# Antibody Fv variants against a KTSC domain-containing protein

Target, a KTSC domain-containing protein: MERIPVQSSNLASVGYDSGTATLEVEFLSGAVYQYFGVPESVYEGLLNAPSKGRYLDQFVKKAGYSYARIA

Starting Fv: VH: QVQLVQSGAEVKKPGASVKVSCKAFGYTFTGYFIHWVRQAPGQGLEWVGWIYPYRGNANYAQKFQGRVTMTRDTSISTAYMELSRLRSDDTAVYYCARRGDIRVPLAIWGQGTMVTVSS VL: DIQMTQSPSSVSASVGDRVTIACRASESVDDRLNWYQQRPGKAPQLLIYAADTLQSGVPSRFSGSGSGTDFTLTINSLQPEDFATYYCQQTATPPYTFGGGTKLEIK

The two are predicted to dock like this:
């Protein structure tokens, strides 16, 4: 999945596949996660958030979307 | 106010298809995924898949791949699940469901649609 | 697929009792664990999500605990309206599998 580099203390890059509704997140640690069934508005909110780490935690992690670690 | 209303019960023969509808009220239909879950008589709940009404794309459990098709009509805020090549073990109540808020999982459920497959 | 095993499959208890229902996942689901209540002839209702968070409007006698593979739903001071079947569901990895259910009967 193509990812866009982001400015964050926790995240390195983010990407979204609209065909599969999948959000992909690379952390500065090198870990990569995919979140499934995520609306495009959530991805857009993440890109535009003042704190991407807080947004991810509040609107993706705590939202209970299924996920897989792929790296 | 937020509500999902499903179509009525269906009786089908083996080999036929059924199409169940789920009409949404009280919210922006395209903003939430619609999940489908079924329950055979006396059995537990089984996740079938979801449709994303904004894009019309869907994701199906592998068990149903090739037999299920999920679609929607955004002009009438309605999601559909079609199951083909019906067998007697497809007899079940079929539910549509939606997340409560962006942080709350499946809290809004339709009333269910009984589909009976018998010869 | 992640298999969800509930125990017991049924339980009979009296009003006022404490009832505990277990749910085990075949692999870690972290906190991606929901509990549903289903009354006869009705759709499932969400009780608890994220393993231990009560859904709005759910009485405080319900509580959830656990993480990883082992989870528990507890009903303190059982009430007549709690007669129902209870299901756990994991949402960590598709397909989003449910447990087999625990039927709670009030003596």
């Amino acid at each position: 999945m193509e990812r866009i580099p982001v400015q964050s203390s926790n995240l390195a890059s983010v990407g979204y596949d609209s065909g599969t509704a999948t959000l992909e997140v690379e952390f500065l640690s090198g870990a990569v996660y995919q979140y499934f069934g995520v609306p495009e508005s959530v991805y857009e909110g993440l890109l535009n958030a003042p704190s991407k780490g807080r947004y991810l935690d509040q609107f993706v992690k705590k939202a209970g979307y299924s996920y897989a670690r792929i790296a | 106010q937020v509500q999902l209303v499903q179509s009525g019960a269906e009786v089908k023969k083996p080999g036929a298809s059924v199409k169940v509808s789920c009409k949404a009220f009280g919210y922006t239909f395209t903003g939430y995924f619609i999940h489908w879950v079924r329950q055979a008589p006396g059995q537990g709940l089984e996740w079938v898949g979801w449709i994303y009404p904004y894009r019309g794309n869907a994701n199906y459990a592998q068990k149903f791949q090739g037999r299920v098709t999920m679609t929607r009509d955004t002009s009438i805020s309605t999601a559909y699940m079609e199951l083909s090549r019906l067998r007697s073990d497809d007899t079940a109540v079929y539910y549509c469901a939606r997340r409560g808020d962006i942080r709350v999982p499946l809290a809004i459920w339709g009333q269910g649609t009984m589909v009976t497959v018998s010869s | 697929d992640i298999q969800m095993t509930q125990s017991p499959s049924s339980v009979s208890a009296s009003v006022g009792d404490r009832v505990t229902i277990a749910c085990r996942a075949s692999e870690s689901v972290d906190d991606r664990l929901n509990w549903y209540q289903q009354r006869p002839g009705k759709a499932p209702q969400l009780l608890i999500y994220a393993a231990d968070t009560l859904q709005s409007g759910v009485p405080s006698r319900f509580s959830g605990s656990g993480s990883g593979t082992d989870f528990t739903l507890t009903i303190n001071s059982l009430q007549p309206e709690d007669f129902a079947t209870y299901y756990c569901q994991q949402t960590a990895t598709p397909p989003y599998t449910f447990g087999g259910g625990t039927k709670l009967e009030i003596k």

The site spanned target residues S18–A21, G37–E40 and Q58–Y67. VH CDR-H1 and CDR-H2 covered the first two stretches, while CDR-H3 and the VL loops shared the third, which ran from a helix through a loop into a strand.

Numbering is sequential along each chain, and binder residues are marked VH or VL. All structures and binding outcomes here came from computation, not from experiment. Each candidate was made from, and compared with, the best design so far, called the template.

## VH Y54→K

With VH Y54→K, the modelled chance of binding was about the same, and the template stayed. The CDR-H2 tyrosine had rested against target E40, and lysine kept that contact while adding a salt bridge. Elsewhere, the backbone hydrogen bond between VL A92 and target Y67 was lost, possibly offsetting the new charge pair.

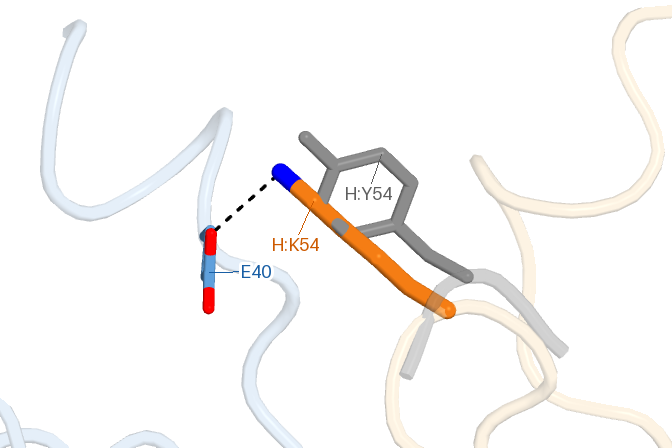
VH Y54→K is shown beside target E40, with the old side chain gray, the new one orange and the target blue. These views use one predicted model apiece and draw its polar contacts as dashes; the text counts only contacts that most of the models share.

## VH I102→L

The model judged VH I102→L less likely to bind. The CDR-H3 isoleucine had lain against F59 on a target helix. Leucine is equally hydrophobic but branches farther from the backbone. This candidate could not be placed reliably on the target, so contacts offered no explanation.

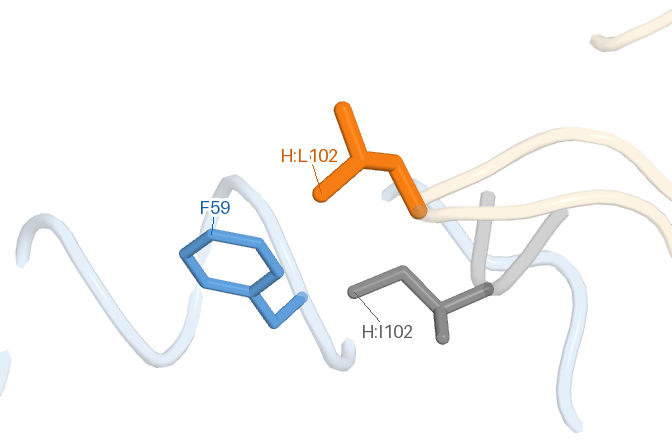
VH I102→L is shown with target F59.

## VL T93→V

VL T93→V lowered the predicted likelihood of binding. The CDR-L3 threonine had only grazed target S66, and the valine candidate had no dependable bound structure. Valine replaces a hydroxyl with a methyl group, so polarity may have mattered at this edge of the interface.

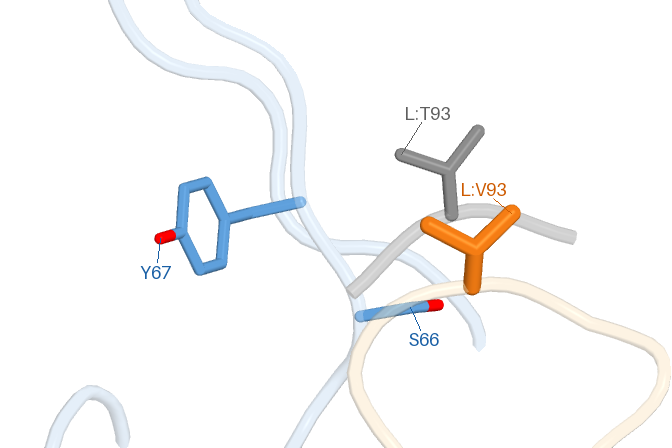
VL T93→V appears near target S66 and Y67.

## VL R32→K

The VL R32→K candidate was less likely to bind, by the model. In CDR-L1, arginine had hydrogen-bonded to the backbone of target K61 and Y65 and lain against G64 and Y67. With lysine, the binding geometry was uncertain. Positive charge alone probably could not replace the flat guanidinium group, which donates hydrogen bonds in several directions.

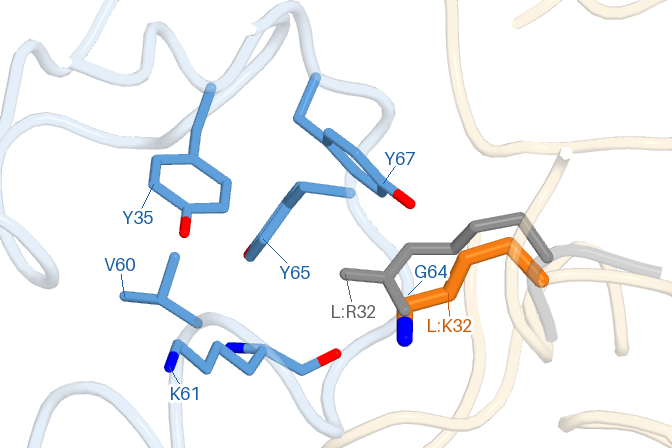
VL R32→K is overlaid on the template's pose, among target Y35, V60, K61, G64, Y65 and Y67.

## VH Y54→K / VH I102→L

Together, VH Y54→K / VH I102→L made binding far more likely in the model, and this candidate became the template. VH K54 again formed a salt bridge with target E40, while VH L102 kept the contact with target F59 and also reached V42. VL A50 came against target K62, and VH R103 lost contact with target Q58.

Neither change had helped alone, so the gain belonged to the pair. The charge pairing and wider hydrophobic contact may have supported a fit that neither could sustain separately.

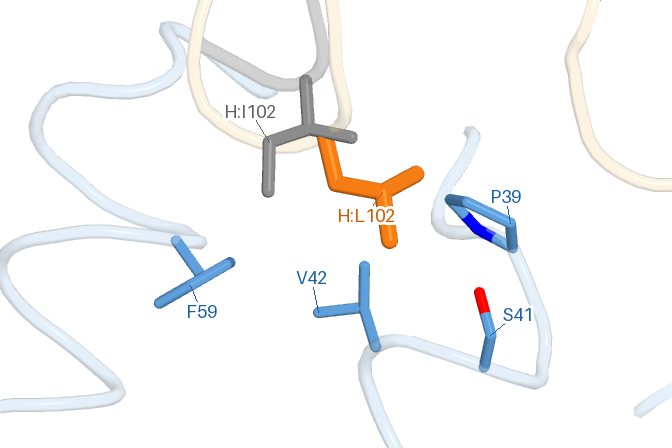
VH I102→L is shown with target P39, S41, V42 and F59.

## VH R103→F

Predicted binding became far less likely with VH R103→F. The template's CDR-H3 arginine had leaned on target F59, but the phenylalanine candidate yielded no trustworthy complex. Although an aromatic neighbour might seem to suit a ring, this position may have needed arginine's flexibility or charge.

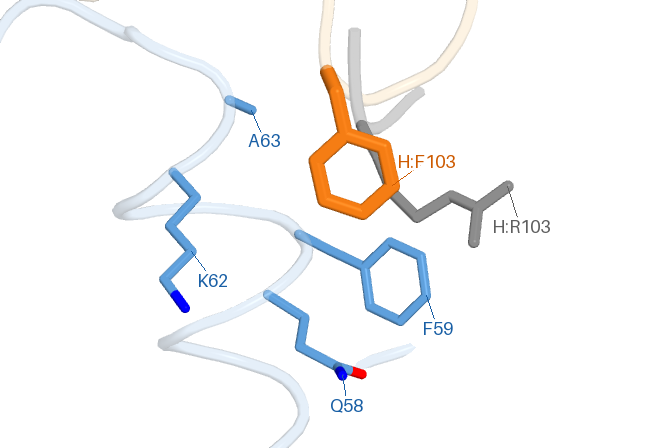
VH R103→F appears with target Q58, F59, K62 and A63.

## VH K54→H / VL V29→M

The model rated VH K54→H / VL V29→M less likely to bind. Histidine still touched target E40, but a hydrogen bond replaced the salt bridge. VL V29 had brushed target Y67, whereas methionine made no consistent contact. VH R55 gained contact with target S18, and VL A92 lost its backbone bond to target Y67. A mostly neutral histidine may have suited the glutamate less well, though neither change was tested alone.

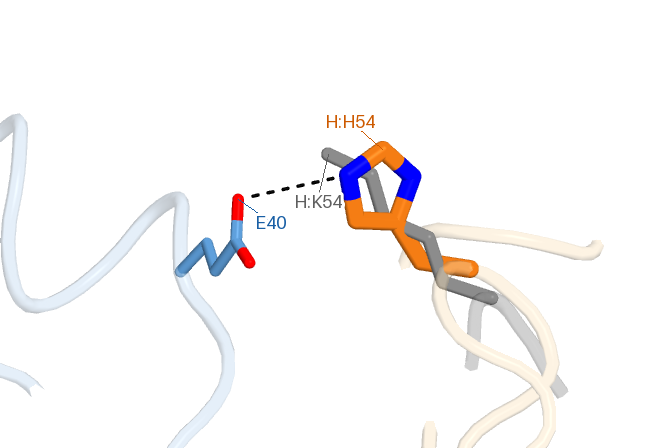
VH K54→H is shown beside target E40.

## VL Y96→N

VL Y96→N was more likely to bind, by the model, and was carried forward. The CDR-L3 tyrosine had both pressed against target S66 and hydrogen-bonded to it; asparagine kept only the hydrogen bond. The VL T91 backbone gained a further bond to that serine, while VL R32 lost contact with target G64. The smaller polar side chain plausibly let CDR-L3 settle more closely against the target loop.

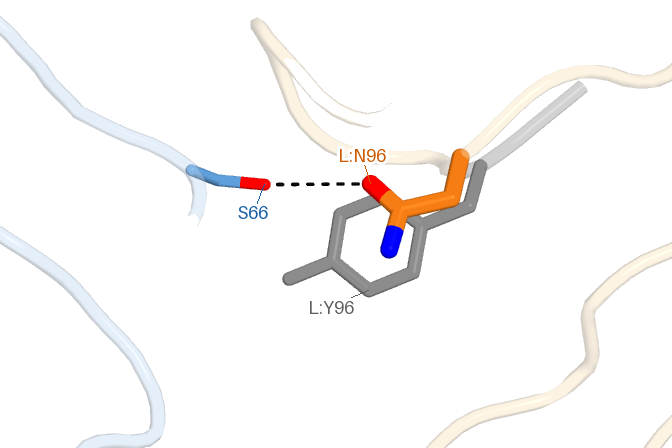
VL Y96→N is shown with target S66.

## VH F33→L

After VH F33→L, the model found binding less likely. The CDR-H1 phenylalanine had covered target A21, G37, V38 and P39, of which leucine reached only G37 and P39. Target E40 also lost its packing with VH Y52 and its salt bridge with VH R55, which now touched and hydrogen-bonded to target S18. The broad ring seemed to fill this patch better and may have helped position CDR-H2.

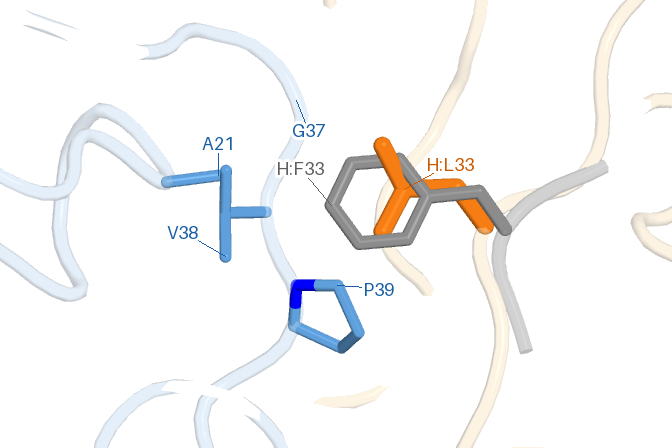
VH F33→L appears with target A21, G37, V38 and P39.

## VH R103→Y

VH R103→Y sharply reduced the computed likelihood of binding. Where arginine had contacted target F59, tyrosine hydrogen-bonded to Q58 and lay against Q58, K62 and A63. VL P94 gained contact with target F36, and VL R32 traded target K61 for G64. However, VH R99 lost its packing against target A63 and its hydrogen bond to Y65. The ring's new contacts apparently came at the expense of more valuable ones nearby.

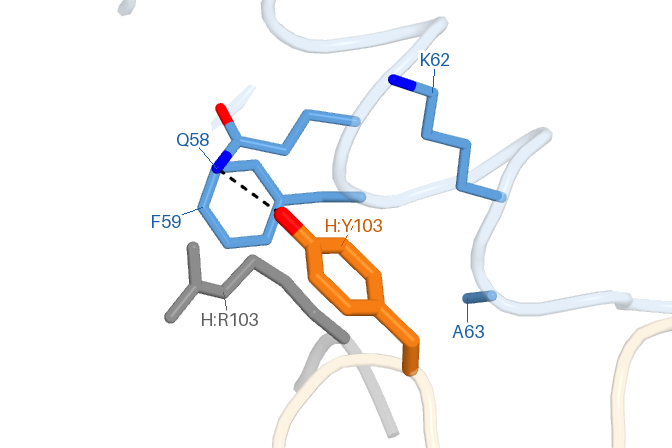
VH R103→Y is shown among target Q58, F59, K62 and A63.

## VH N57→T / VL T91→H

The candidate carrying VH N57→T / VL T91→H was far less likely to bind in the model. VH N57 had hydrogen-bonded to the backbone of target S18 and G19, which threonine scarcely reached. VL T91 had bonded to target G64 and S66; histidine instead rested on G64 and bonded to the Y65 backbone. VH R99 and VL R32 lost their hydrogen bonds to target Y65, although VL P94 gained contact with target F36. Both regions were disturbed, so either change could have been responsible.

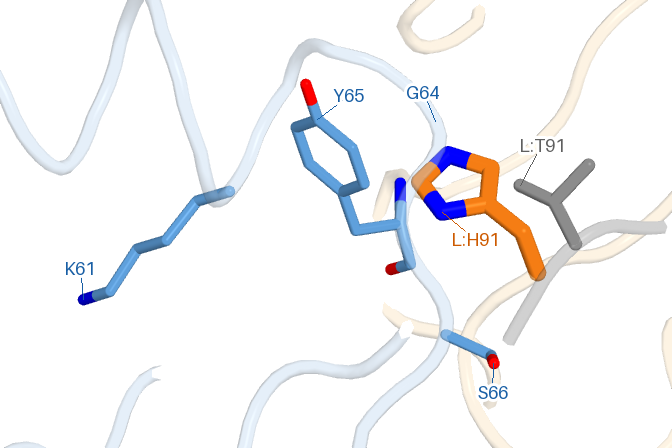
VL T91→H appears with target K61, G64, Y65 and S66.

## VH Y52→V / VH R103→W

By the model, VH Y52→V / VH R103→W left the Fv much less likely to bind. VH Y52 had covered target P39 and E40 and bonded to the E40 backbone, while VH R103 had touched target F59. No reliable arrangement emerged for the candidate. The result matched those of the other aromatics at VH 103, but removing the tyrosine could also have contributed.

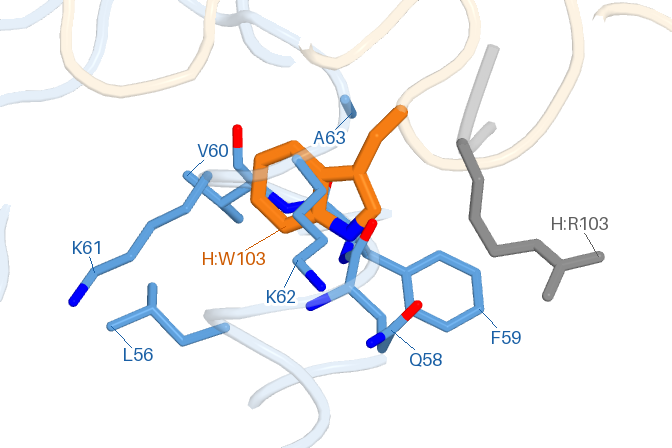
VH R103→W is overlaid on the template's pose, near target L56 and Q58–A63.

## VL P94→L

With VL P94→L, predicted binding became more likely, and the change entered the template. Leucine contacted target S66, as proline had. Elsewhere, VH W50 gained contact with target F36, and VL R32 regained target G64. The local contact did not explain the gain, though releasing proline's backbone constraint may have let the interface adjust.

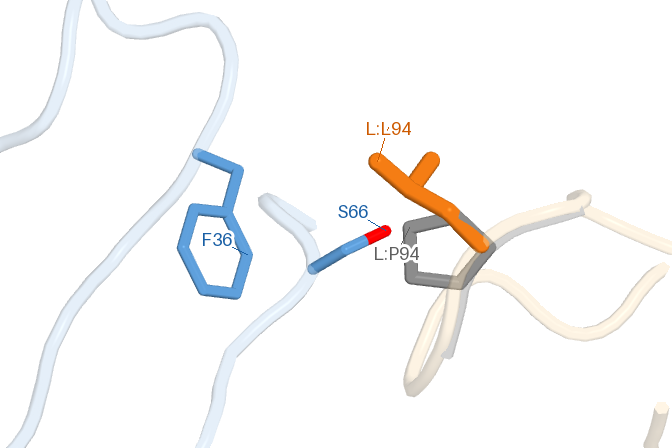
VL P94→L is shown with target F36 and S66.

## VH R99→F

The model found VH R99→F far less likely to bind. This CDR-H3 arginine had lain against target A63 and Y65, hydrogen-bonding to Y65 and to the A63 backbone. The candidate's position on the target was unresolved. A phenylalanine side chain cannot donate those bonds, which probably contributed to the loss.

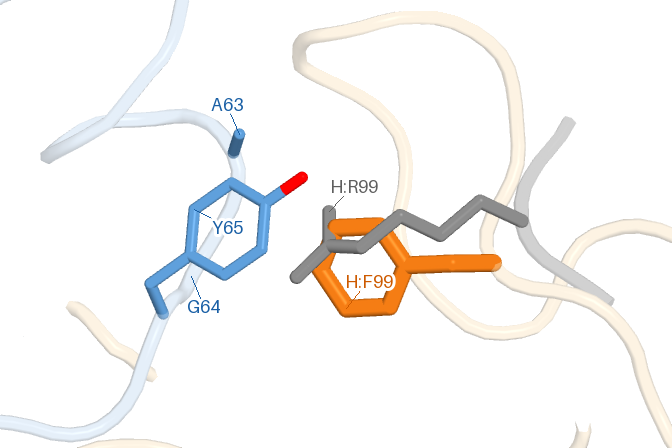
VH R99→F is overlaid on the template's pose, beside target A63, G64 and Y65.

## VL Y49→R / VL T91→N

For VL Y49→R / VL T91→N, the modelled likelihood of binding fell steeply. Framework position VL 49 only skimmed target K62 with either residue, and VL N91 preserved threonine's hydrogen bonds to target G64 and S66. The losses lay elsewhere: the VH R99 bond to target Y65, the VH R103 contact with target Q58 and the VL A50 contact with target K62. VL L94 gained contact with target F36. The new arginine may have repelled target K62, but the two changes were not separated.

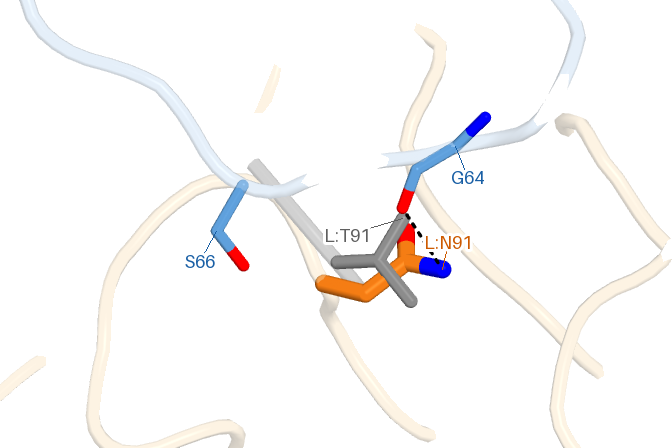
VL T91→N appears with target G64 and S66.

## VH Y54→K / VH I102→L / VL P94→L / VL Y96→N

The best design carried these four changes and, by the model, was far more likely to bind than the starting Fv. Its interface was predicted with confidence.

Final sequence: VH: QVQLVQSGAEVKKPGASVKVSCKAFGYTFTGYFIHWVRQAPGQGLEWVGWIYPKRGNANYAQKFQGRVTMTRDTSISTAYMELSRLRSDDTAVYYCARRGDLRVPLAIWGQGTMVTVSS VL: DIQMTQSPSSVSASVGDRVTIACRASESVDDRLNWYQQRPGKAPQLLIYAADTLQSGVPSRFSGSGSGTDFTLTINSLQPEDFATYYCQQTATLPNTFGGGTKLEIK

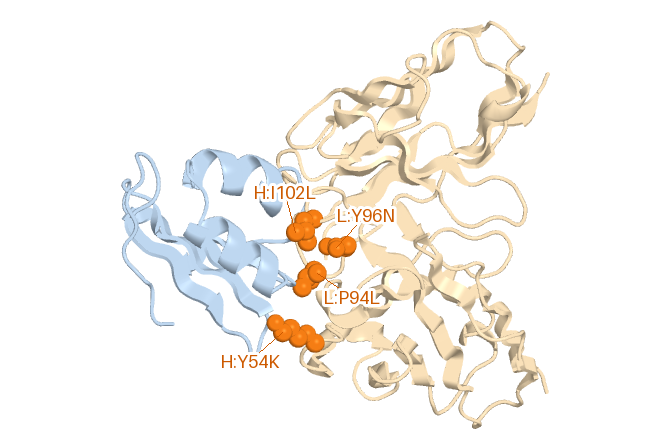
The whole final complex is shown with the target pale blue, the binder pale orange and the side chains that differ from the start as orange spheres.

## What the predictions favored

Around target G37–E40, the predictions favored a broad aromatic at VH 33, accompanied by VH W50 and VH Y52. Positive side chains at VH 54 and VH 55 paired with target E40, and VH N57 bonded to the target G19 backbone. Leucine at VH 102 suited the hydrophobic target residues V42 and F59, but it and VH K54 helped only together.

Along target K61–Y67, the model preferred hydrogen-bonding partners, many directed at the backbone: arginines at VH 99 and VL 32, the main chain of VL T91 and VL A92, and a compact asparagine at VL 96. Leucine was preferred to proline at VL 94.

The predictions argued against aromatics in place of VH R99 or VH R103, lysine at VL 32, leucine at VH 33 and valine at VL 93. They also disfavored candidates that gained new packing while giving up hydrogen bonds to target Y65.